Shaping a nanobody against UPF0102 protein SAR116_1625

The starting design is a nanobody that rests all three of its CDR loops on a helical stretch of the target, UPF0102 protein SAR116_1625 from Puniceispirillum. The structures and outcomes here are model predictions, so experiments might show different binding effects.

Target sequence: MATADHTGSNMPITNRTPHKTSPHKTSKSARFKAAEKAGHLAEARAALWYRLRGFRILARRWHSHVGEIDIIAQRGALLVFCEVKYRQQDIHSASPSTRQQKRITRAASLFMAASPQHHNHQCRFDVILIERKPHALWSRLIPIINAW

Starting nanobody: QVQLVESGGGLVQAGGSLRLSCAVSGRTFNLLRVGWFRQAPGKEREFVAGIMWLVGTTYVADSAKGRFTISRDNAKNSVYLQMDSLKPEDTALYYCAAKGFNGGPGGTTVGAYNYWGQGTQVTVSS

Co-folded model of the target and the binder:
């Protein structure tokens, strides 16, 4: 796949140059784009993790008026609603807050109501944590099955 | 961790109405469905009506369509079964039941429901 779109981001992106001098005007736009890209990559990696385990991805970033679900996946009679979390610098709890759990669960209820073909399926809520420790060359995928 | 307490049963003449209530308490945000089942003497427990706990979508068994309505009062965490045009064959012990997202498959299958109330008796006289 061509990489021509790497220059056409929604926000202006200055070229990230690894200079030793303090970057003059490392733009908020460049850091925003880097964080957004990291989030998309983490989500794609989580989706691949599910596909390798026989799941079909039904939706990514499924939106509703009450909340968003990062990944909805299915394997046979099992339907999974997954939250993807990326951690690099600021260590937070791996578990979503109670408020976030409620929002995701409410969104899942809307998905189920709109999808009568799934009302006979068993449901599960997962968290996929993508963690990159300082100085690590690779990020680590930590699946938290049945997170709540 | 979810408790269900039914009320509102009683004796009513055929053609009459009753409203059953189910007070739902405990850790309720993980519930997917709350429903009513009934069991007549000598028969198996059967689905009557259900409501999706968080979003309010309702389902009613064919035997009850047009006569029974299920609803929820969010402020009271209660689910109601309004039963109109009652017939003697509606006589049964009525149970409130709840199903979490981790319950078994199916919305009308007894085994899919994790939590059960004690039941409230409805008797319809001819």
């Amino acid at each position: 796949m061509a990489t021509a779109d790497h220059t056409g981001s929604n926000m202006p992106i200055t070229n990230r140059t690894p200079h030793k001098t303090s970057p003059h005007k490392t733009s908020k736009s460049a850091r925003f784009k880097a964080a957004e890209k990291a989030g998309h990559l983490a989500e794609a990696r989580a989706a691949l993790w599910y596909r390798l385990r026989g799941f079909r991805i039904l939706a990514r970033r499924w939106h509703s008026h009450v909340g968003e679900i990062d990944i909805i996946a299915q394997r046979g009679a099992l339907l999974v609603f997954c939250e993807v979390k990326y951690r690099q610098q600021d260590i937070h709890s791996a578990s979503p807050s109670t408020r976030q759990q409620k929002r995701i669960t409410r969104a899942a209820s809307l998905f189920m109501a709109a999808s009568p073909q799934h009302h006979n399926h068993q449901c599960r809520f997962d968290v996929i944590l993508i963690e990159r420790k300082p100085h690590a060359l690779w990020s680590r995928l930590i699946p938290i099955i049945n997170a709540w | 961790q979810v408790q269900l307490v039914e009320s509102g049963g009683g004796l009513v003449q055929a053609g009459g109405s009753l409203r059953l209530s189910c007070a739902v308490s405990g850790r309720t945000f993980n519930l997917l469905r709350v429903g009513w089942f009934r069991q007549a003497p000598g028969k198996e427990r059967e689905f009557v009506a259900g409501i999706m706990w968080l979003v309010g979508t309702t389902y009613v068994a064919d035997s009850a369509k047009g006569r029974f309505t299920i609803s929820r009062d969010n402020a009271k965490n209660s689910v109601y079964l309004q039963m109109d045009s009652l017939k003697p064959e509606d006589t049964a012990l009525y149970y409130c039941a709840a199903k979490g997202f981790n319950g078994g498959p199916g919305g009308t299958t007894v085994g899919a429901y994790n939590y059960w109330g004690q039941g409230t008796q409805v008797t319809v006289s001819s």

Numbering runs sequentially along each chain rather than by an antibody scheme. In the binder's CDR1, Phe29 lies against target Lys102 and Leu32 against target Met112. Met52, Leu54 and Val55 of CDR2 cover the target helix between Thr105 and Ala113. Phe101 of CDR3 sits between that helix and the target's strand residues Cys123 and Phe125. Each trial makes one or more replacements in the parent, the best binder design so far.

Trial 1. Problem: Binder Gly107 in CDR3 only grazes target His119 and Asn120. What does p.Gly107Lys do? Solution: The predicted effect is positive, and this variant becomes the parent. The lysine itself just brushes His119, but binder Gly103 and Gly106 gain backbone hydrogen bonds to target Gln122 and His119. Binder Phe101 reaches target Phe81 while losing its backbone bond to Cys123. Replacing a flexible glycine probably settles the loop differently.

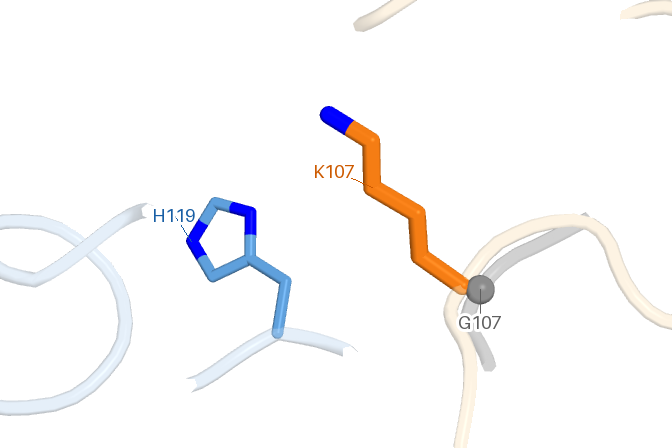
p.Gly107Lys beside target His119, with the old side chain gray, the new one orange and target residues blue. Throughout, dashed lines are the polar contacts of just the one model drawn; the description keeps to bonds found in a majority of the models.

Trial 2. Problem: Binder Met52 rests on target Met112 and Ala113, while binder Gly111 and Ala112 in CDR3 make no lasting contact. How do p.Met52Phe, p.Gly111Ser and p.Ala112Gly fare together? Solution: The variant is predicted to bind far worse, and the parent stays. Phe52 adds target His119, and binder Arg33 and Lys107 gain hydrogen bonds, but CDR3 loses contacts with target Phe81, His119 and Asn120. The new glycine may loosen that loop, although no single replacement can be blamed.

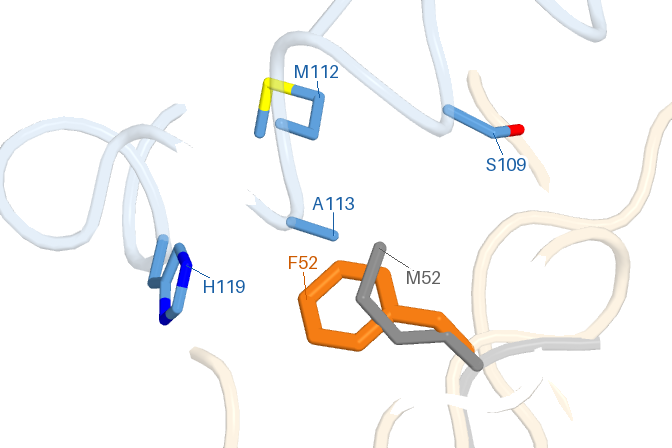
p.Met52Phe with target Ser109, Met112, Ala113 and His119.

Trial 3. Problem: Binder Leu32 lies against target Met112. What follows from swapping it for its isomer, p.Leu32Ile? Solution: Predicted affinity decreases sharply, so leucine stays. The variant has no reliable modelled pose. Isoleucine is equally hydrophobic but branches nearer the backbone, which suggests that shape matters here.

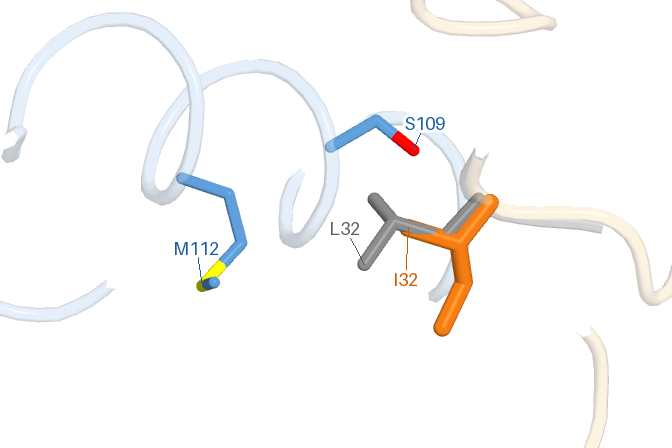
p.Leu32Ile overlaid on the parent's pose, near target Ser109 and Met112.

Trial 4. Problem: Binder Met52 still touches target Met112 and Ala113, and binder Lys99 and Gly111 have no steady partners. What happens with p.Met52Phe, p.Lys99Gln and p.Gly111Ser? Solution: The modelled interface improves, and all three enter the parent. Phe52 extends to target His119, whose backbone accepts a hydrogen bond from binder Arg33. Binder Val55 gains target Ala113, and binder Pro105 shifts from Asn120 to Gln122, though binder Leu54 and Gly106 lose contacts. The contrast with trial 2 points to keeping binder Ala112, introducing Gln99, or both. Neither touches the target steadily, so the effect is presumably indirect.

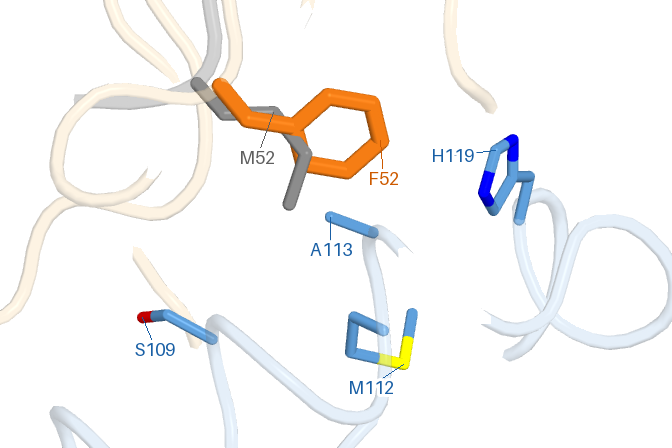
p.Met52Phe among target Ser109, Met112, Ala113 and His119.

Trial 5. Problem: Binder Leu32 touches target Met112, and binder Phe101 nestles among target Thr105, Ala108, Ser109, Cys123 and Phe125. What comes of p.Leu32Arg with p.Phe101Met? Solution: This is a much poorer predicted binder and is dropped. Met101 keeps the same neighbours, and Arg32 adds hydrogen bonds to the target backbone at His118, His119 and His121. However, CDR2 loses contacts with target Ser109 and Met112. The new bonds may come at the expense of a close fit on the helix.

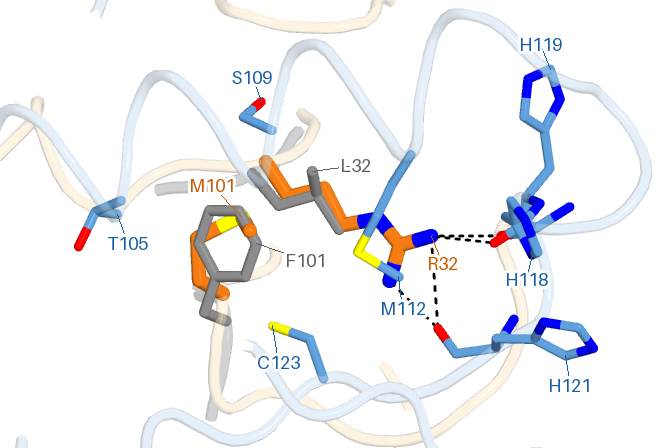
p.Phe101Met and p.Leu32Arg near target Thr105, Met112, His119 and Cys123.

Trial 6. Problem: Binder Phe29 leans on target Gln101 and Lys102, and binder Leu54 on target Arg106 and Ser109. What is the effect of p.Phe29Ser with p.Leu54Phe? Solution: Predicted affinity increases, and both replacements are carried forward. Ser29 retains only Lys102, while Phe54 keeps its partners and reaches Val66 in a target loop. The ring plausibly covers more nonpolar surface, and serine may suit the polar site by Lys102, but their contributions cannot be separated.

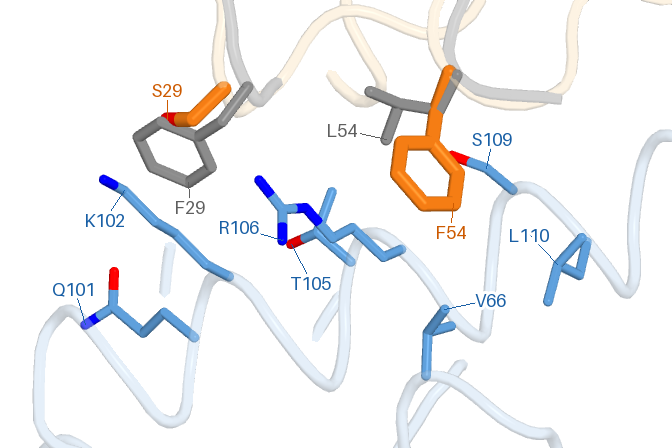
p.Leu54Phe and p.Phe29Ser with target Val66, Gln101, Lys102, Arg106 and Ser109.

Trial 7. Problem: Binder Phe54 touches target Val66, Arg106 and Ser109, binder Phe101 fills its helix-and-strand pocket, and the backbone of binder Gly103 bonds to target Gln122. How do p.Phe54Leu, p.Phe101Trp and p.Gly103Ala compare? Solution: The predicted effect is negative, leaving the parent unchanged. Leu54 trades Val66 for target Thr105, and Ala103 keeps the bond. Trp101 reaches target Met112 as binder Leu32 loses it, so the larger ring may displace a useful contact.

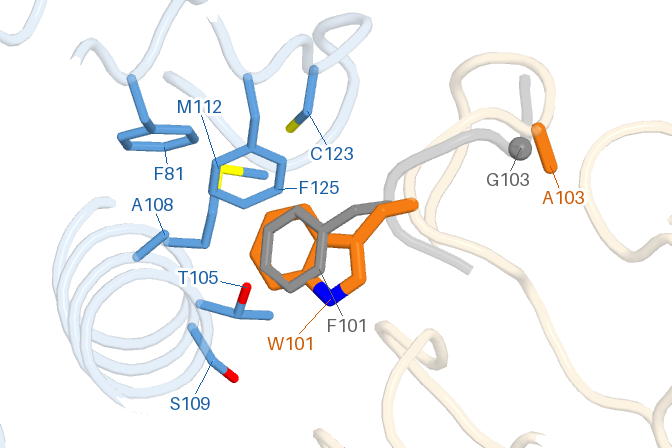
p.Phe101Trp and p.Gly103Ala with target Phe81, Thr105, Met112, Cys123 and Phe125.

Trial 8. Problem: With binder Leu32 on target Met112 and binder Phe101 between the target's helix and strand, what do p.Leu32Arg and p.Phe101Trp bring? Solution: The modelled interface deteriorates greatly, and neither is kept. Arg32 bonds to the backbone of target His119 and His121 but leaves Met112, which Trp101 now touches. Binder Phe52 loses target Met112 and Ala113, and binder Gly103 loses Gln122. Two bulkier side chains probably crowd this patch.

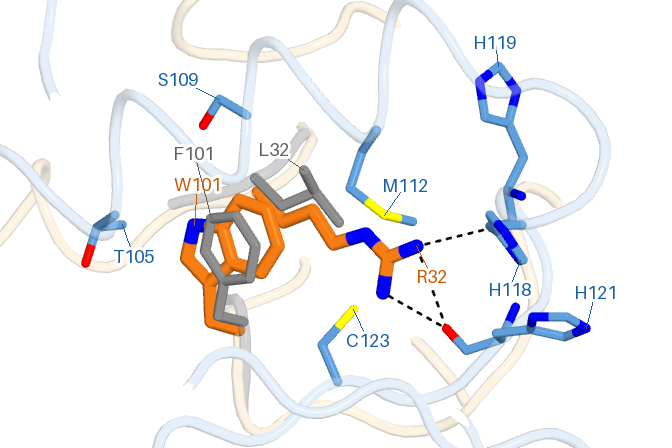
p.Phe101Trp and p.Leu32Arg near target Ser109, Met112, His119 and His121.

Trial 9. Problem: Binder Leu32 contacts target Met112, and binder Pro105 in CDR3 contacts target Gln122. What results from p.Leu32Pro and p.Pro105Phe? Solution: The pair is predicted to bind much worse and is set aside. No trustworthy pose emerges, so contacts cannot explain the result. Proline restricts the backbone, and adding one while removing another could reshape both loops.

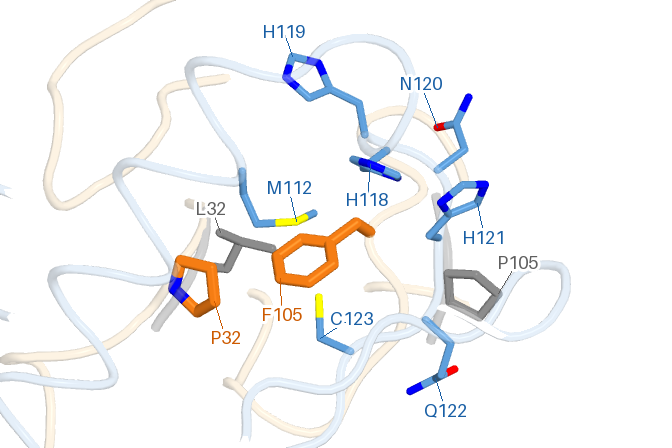
p.Pro105Phe and p.Leu32Pro overlaid on the parent's pose, near target Met112, Asn120 and Gln122.

Trial 10. Problem: Binder Ser29 meets target Lys102, binder Phe54 spans target Val66, Arg106 and Ser109, and binder Lys107 now hydrogen-bonds to target His119 and, through its backbone, Asn120. What about p.Ser29Phe, p.Phe54Leu and p.Lys107Val? Solution: Predicted affinity decreases steeply, and the parent holds. Phe29 still touches Lys102, but Leu54 gives up Val66 and Ser109 while gaining target Thr105. Val107 rests on His119 with neither hydrogen bond. Undoing trial 6 and losing those bonds probably both contribute.

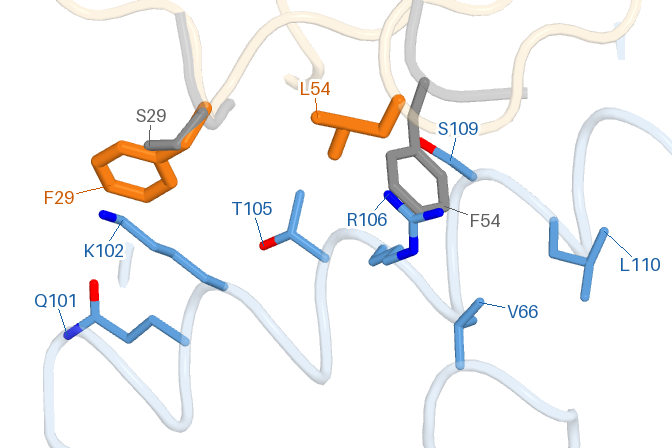
p.Phe54Leu and p.Ser29Phe with target Val66, Lys102, Thr105, Arg106 and Ser109.

Trial 11. Problem: Binder Pro105 sits on target Gln122, and binder Lys107 bonds to target His119 and Asn120. How does the design respond to p.Pro105Leu and p.Lys107Asn? Solution: The predicted effect is strongly negative, so both are discarded. Leu105 adds target His121, while Asn107 keeps the backbone bond to Asn120 but no longer bonds to His119. Proline's rigidity and lysine's reach may matter more than the added contact.

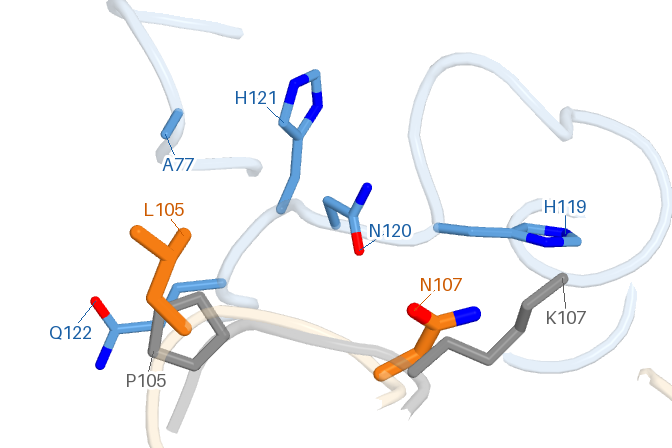
p.Pro105Leu and p.Lys107Asn beside target His119, Asn120, His121 and Gln122.

Trial 12. Problem: Binder Phe54 reaches target Val66, Arg106 and Ser109, and the pocket around binder Phe101 includes target Ala108. What do p.Phe54Ile and p.Phe101Tyr change? Solution: The result is a far poorer predicted binder, and both phenylalanines stay. Ile54 misses Val66. Tyr101 hydrogen-bonds to the backbone of target Thr105 and Ser109 but loses Ala108. Burying a hydroxyl there may cost more than its bonds return, though the shorter residue 54 could also be responsible.

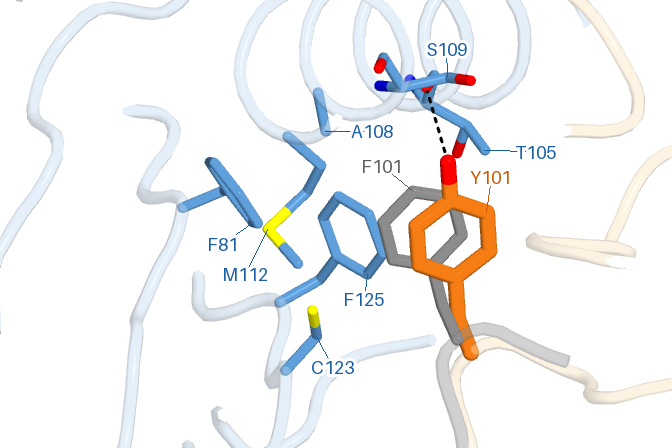
p.Phe101Tyr among target Thr105, Ala108, Ser109, Cys123 and Phe125.

Trial 13. Problem: Binder Arg33 in CDR1 bonds to the backbone of target His119, and binder Gly104 skims target Gln122. What follows p.Arg33Tyr with p.Gly104Met? Solution: The modelled interface deteriorates, and the parent is retained. Tyr33 only brushes target Met112 and His119, and Met104 scarcely meets Gln122. Binder Lys107 also loses both hydrogen bonds. These polar losses seem to outweigh new packing by binder Phe101 and Pro105.

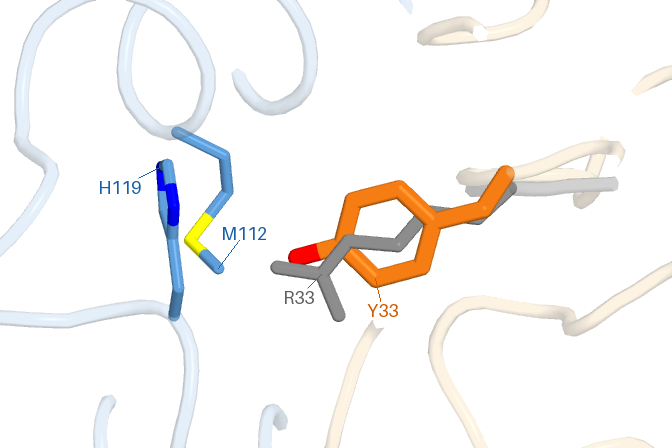
p.Arg33Tyr next to target Met112 and His119.

Trial 14. Problem: Binder Phe101 bridges the target's helix and strand, while binder Lys107 holds target His119 and Asn120. How do p.Phe101Ile and p.Lys107Ser perform? Solution: The variant is predicted to bind far worse and goes no further. Ile101 touches only target Phe125 and Trp148, leaving the helix altogether. Ser107 bonds to Asn120 but loses His119, and binder Gly103 releases target Gln122. Both new side chains are likely too short to make the parent's connections.

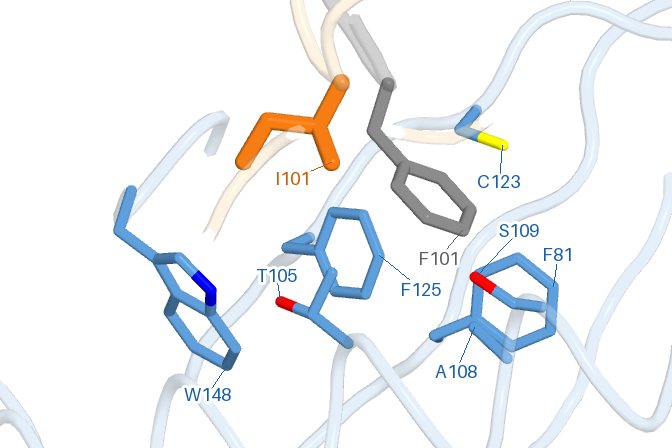
p.Phe101Ile with target Thr105, Ala108, Cys123, Phe125 and Trp148.

Trial 15. Problem: Binder Ser29 touches target Lys102, binder Phe52 covers target Met112, Ala113 and His119, and binder Gly104 grazes target Gln122. What is the outcome of p.Ser29Asp, p.Phe52Leu and p.Gly104Gln? Solution: Predicted affinity decreases greatly, and none is adopted. Asp29 forms a salt bridge with Lys102, but Leu52 keeps only Ala113 and Gln104 finds no steady partner. Binder Arg33 and Lys107 lose their hydrogen bonds, suggesting that the salt bridge cannot offset a looser hold around His119.

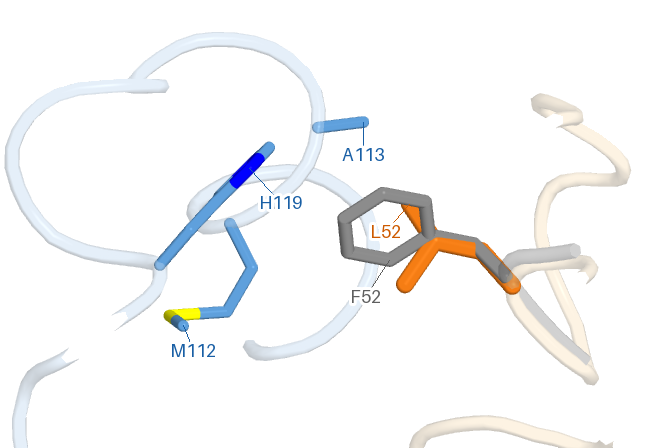
p.Phe52Leu near target Met112, Ala113 and His119.

Trial 16. Problem: Binder Leu32 rests on target Met112, and binder Gly104 lightly touches target Gln122. What do p.Leu32Phe and p.Gly104Leu do? Solution: The predicted effect is strongly negative, and the parent stands. Phe32 still meets Met112, while Leu104 has no lasting contact. These small contact changes do not explain the drop, though the ring may fit poorly or the loop may need glycine's flexibility.

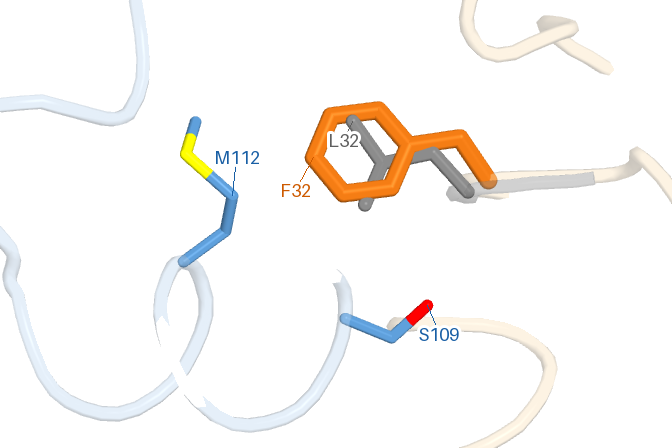
p.Leu32Phe beside target Ser109 and Met112.

The best design overall comes from trial 6 and carries p.Phe29Ser, p.Met52Phe, p.Leu54Phe, p.Lys99Gln, p.Gly107Lys and p.Gly111Ser. It is a far better predicted binder than the start, and its interface is modelled with confidence.

Final nanobody: QVQLVESGGGLVQAGGSLRLSCAVSGRTSNLLRVGWFRQAPGKEREFVAGIFWFVGTTYVADSAKGRFTISRDNAKNSVYLQMDSLKPEDTALYYCAAQGFNGGPGKTTVSAYNYWGQGTQVTVSS

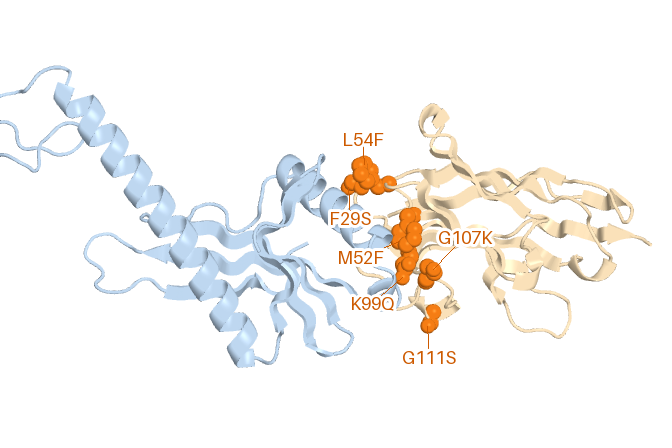
The whole final complex, with the target pale blue, the binder pale orange and side chains that differ from the start as orange spheres.

The predictions favor a binder that covers the target helix with closely fitted nonpolar side chains. Binder Phe101 lies between helix and strand, Phe52 over target Met112, Ala113 and His119, and Phe54 toward target Val66 and Arg106. Binder Val55 rests on target Ser109, Leu110 and Ala113, and binder Leu32 on target Met112. Around target His119 to Gln122, they favor hydrogen bonds from binder Arg33, Lys107 and the Gly103 backbone, with Gly104 and Pro105 preserved. A small serine suffices at binder position 29.

The predictions argue against changing binder Leu32, where even isoleucine is costly. They also disfavor variants that replace the binder's interface phenylalanines, shorten Lys107 or add a side chain at 104, although that evidence comes from combined replacements. A new hydrogen bond or salt bridge is not worth pursuing if the surrounding fit is lost.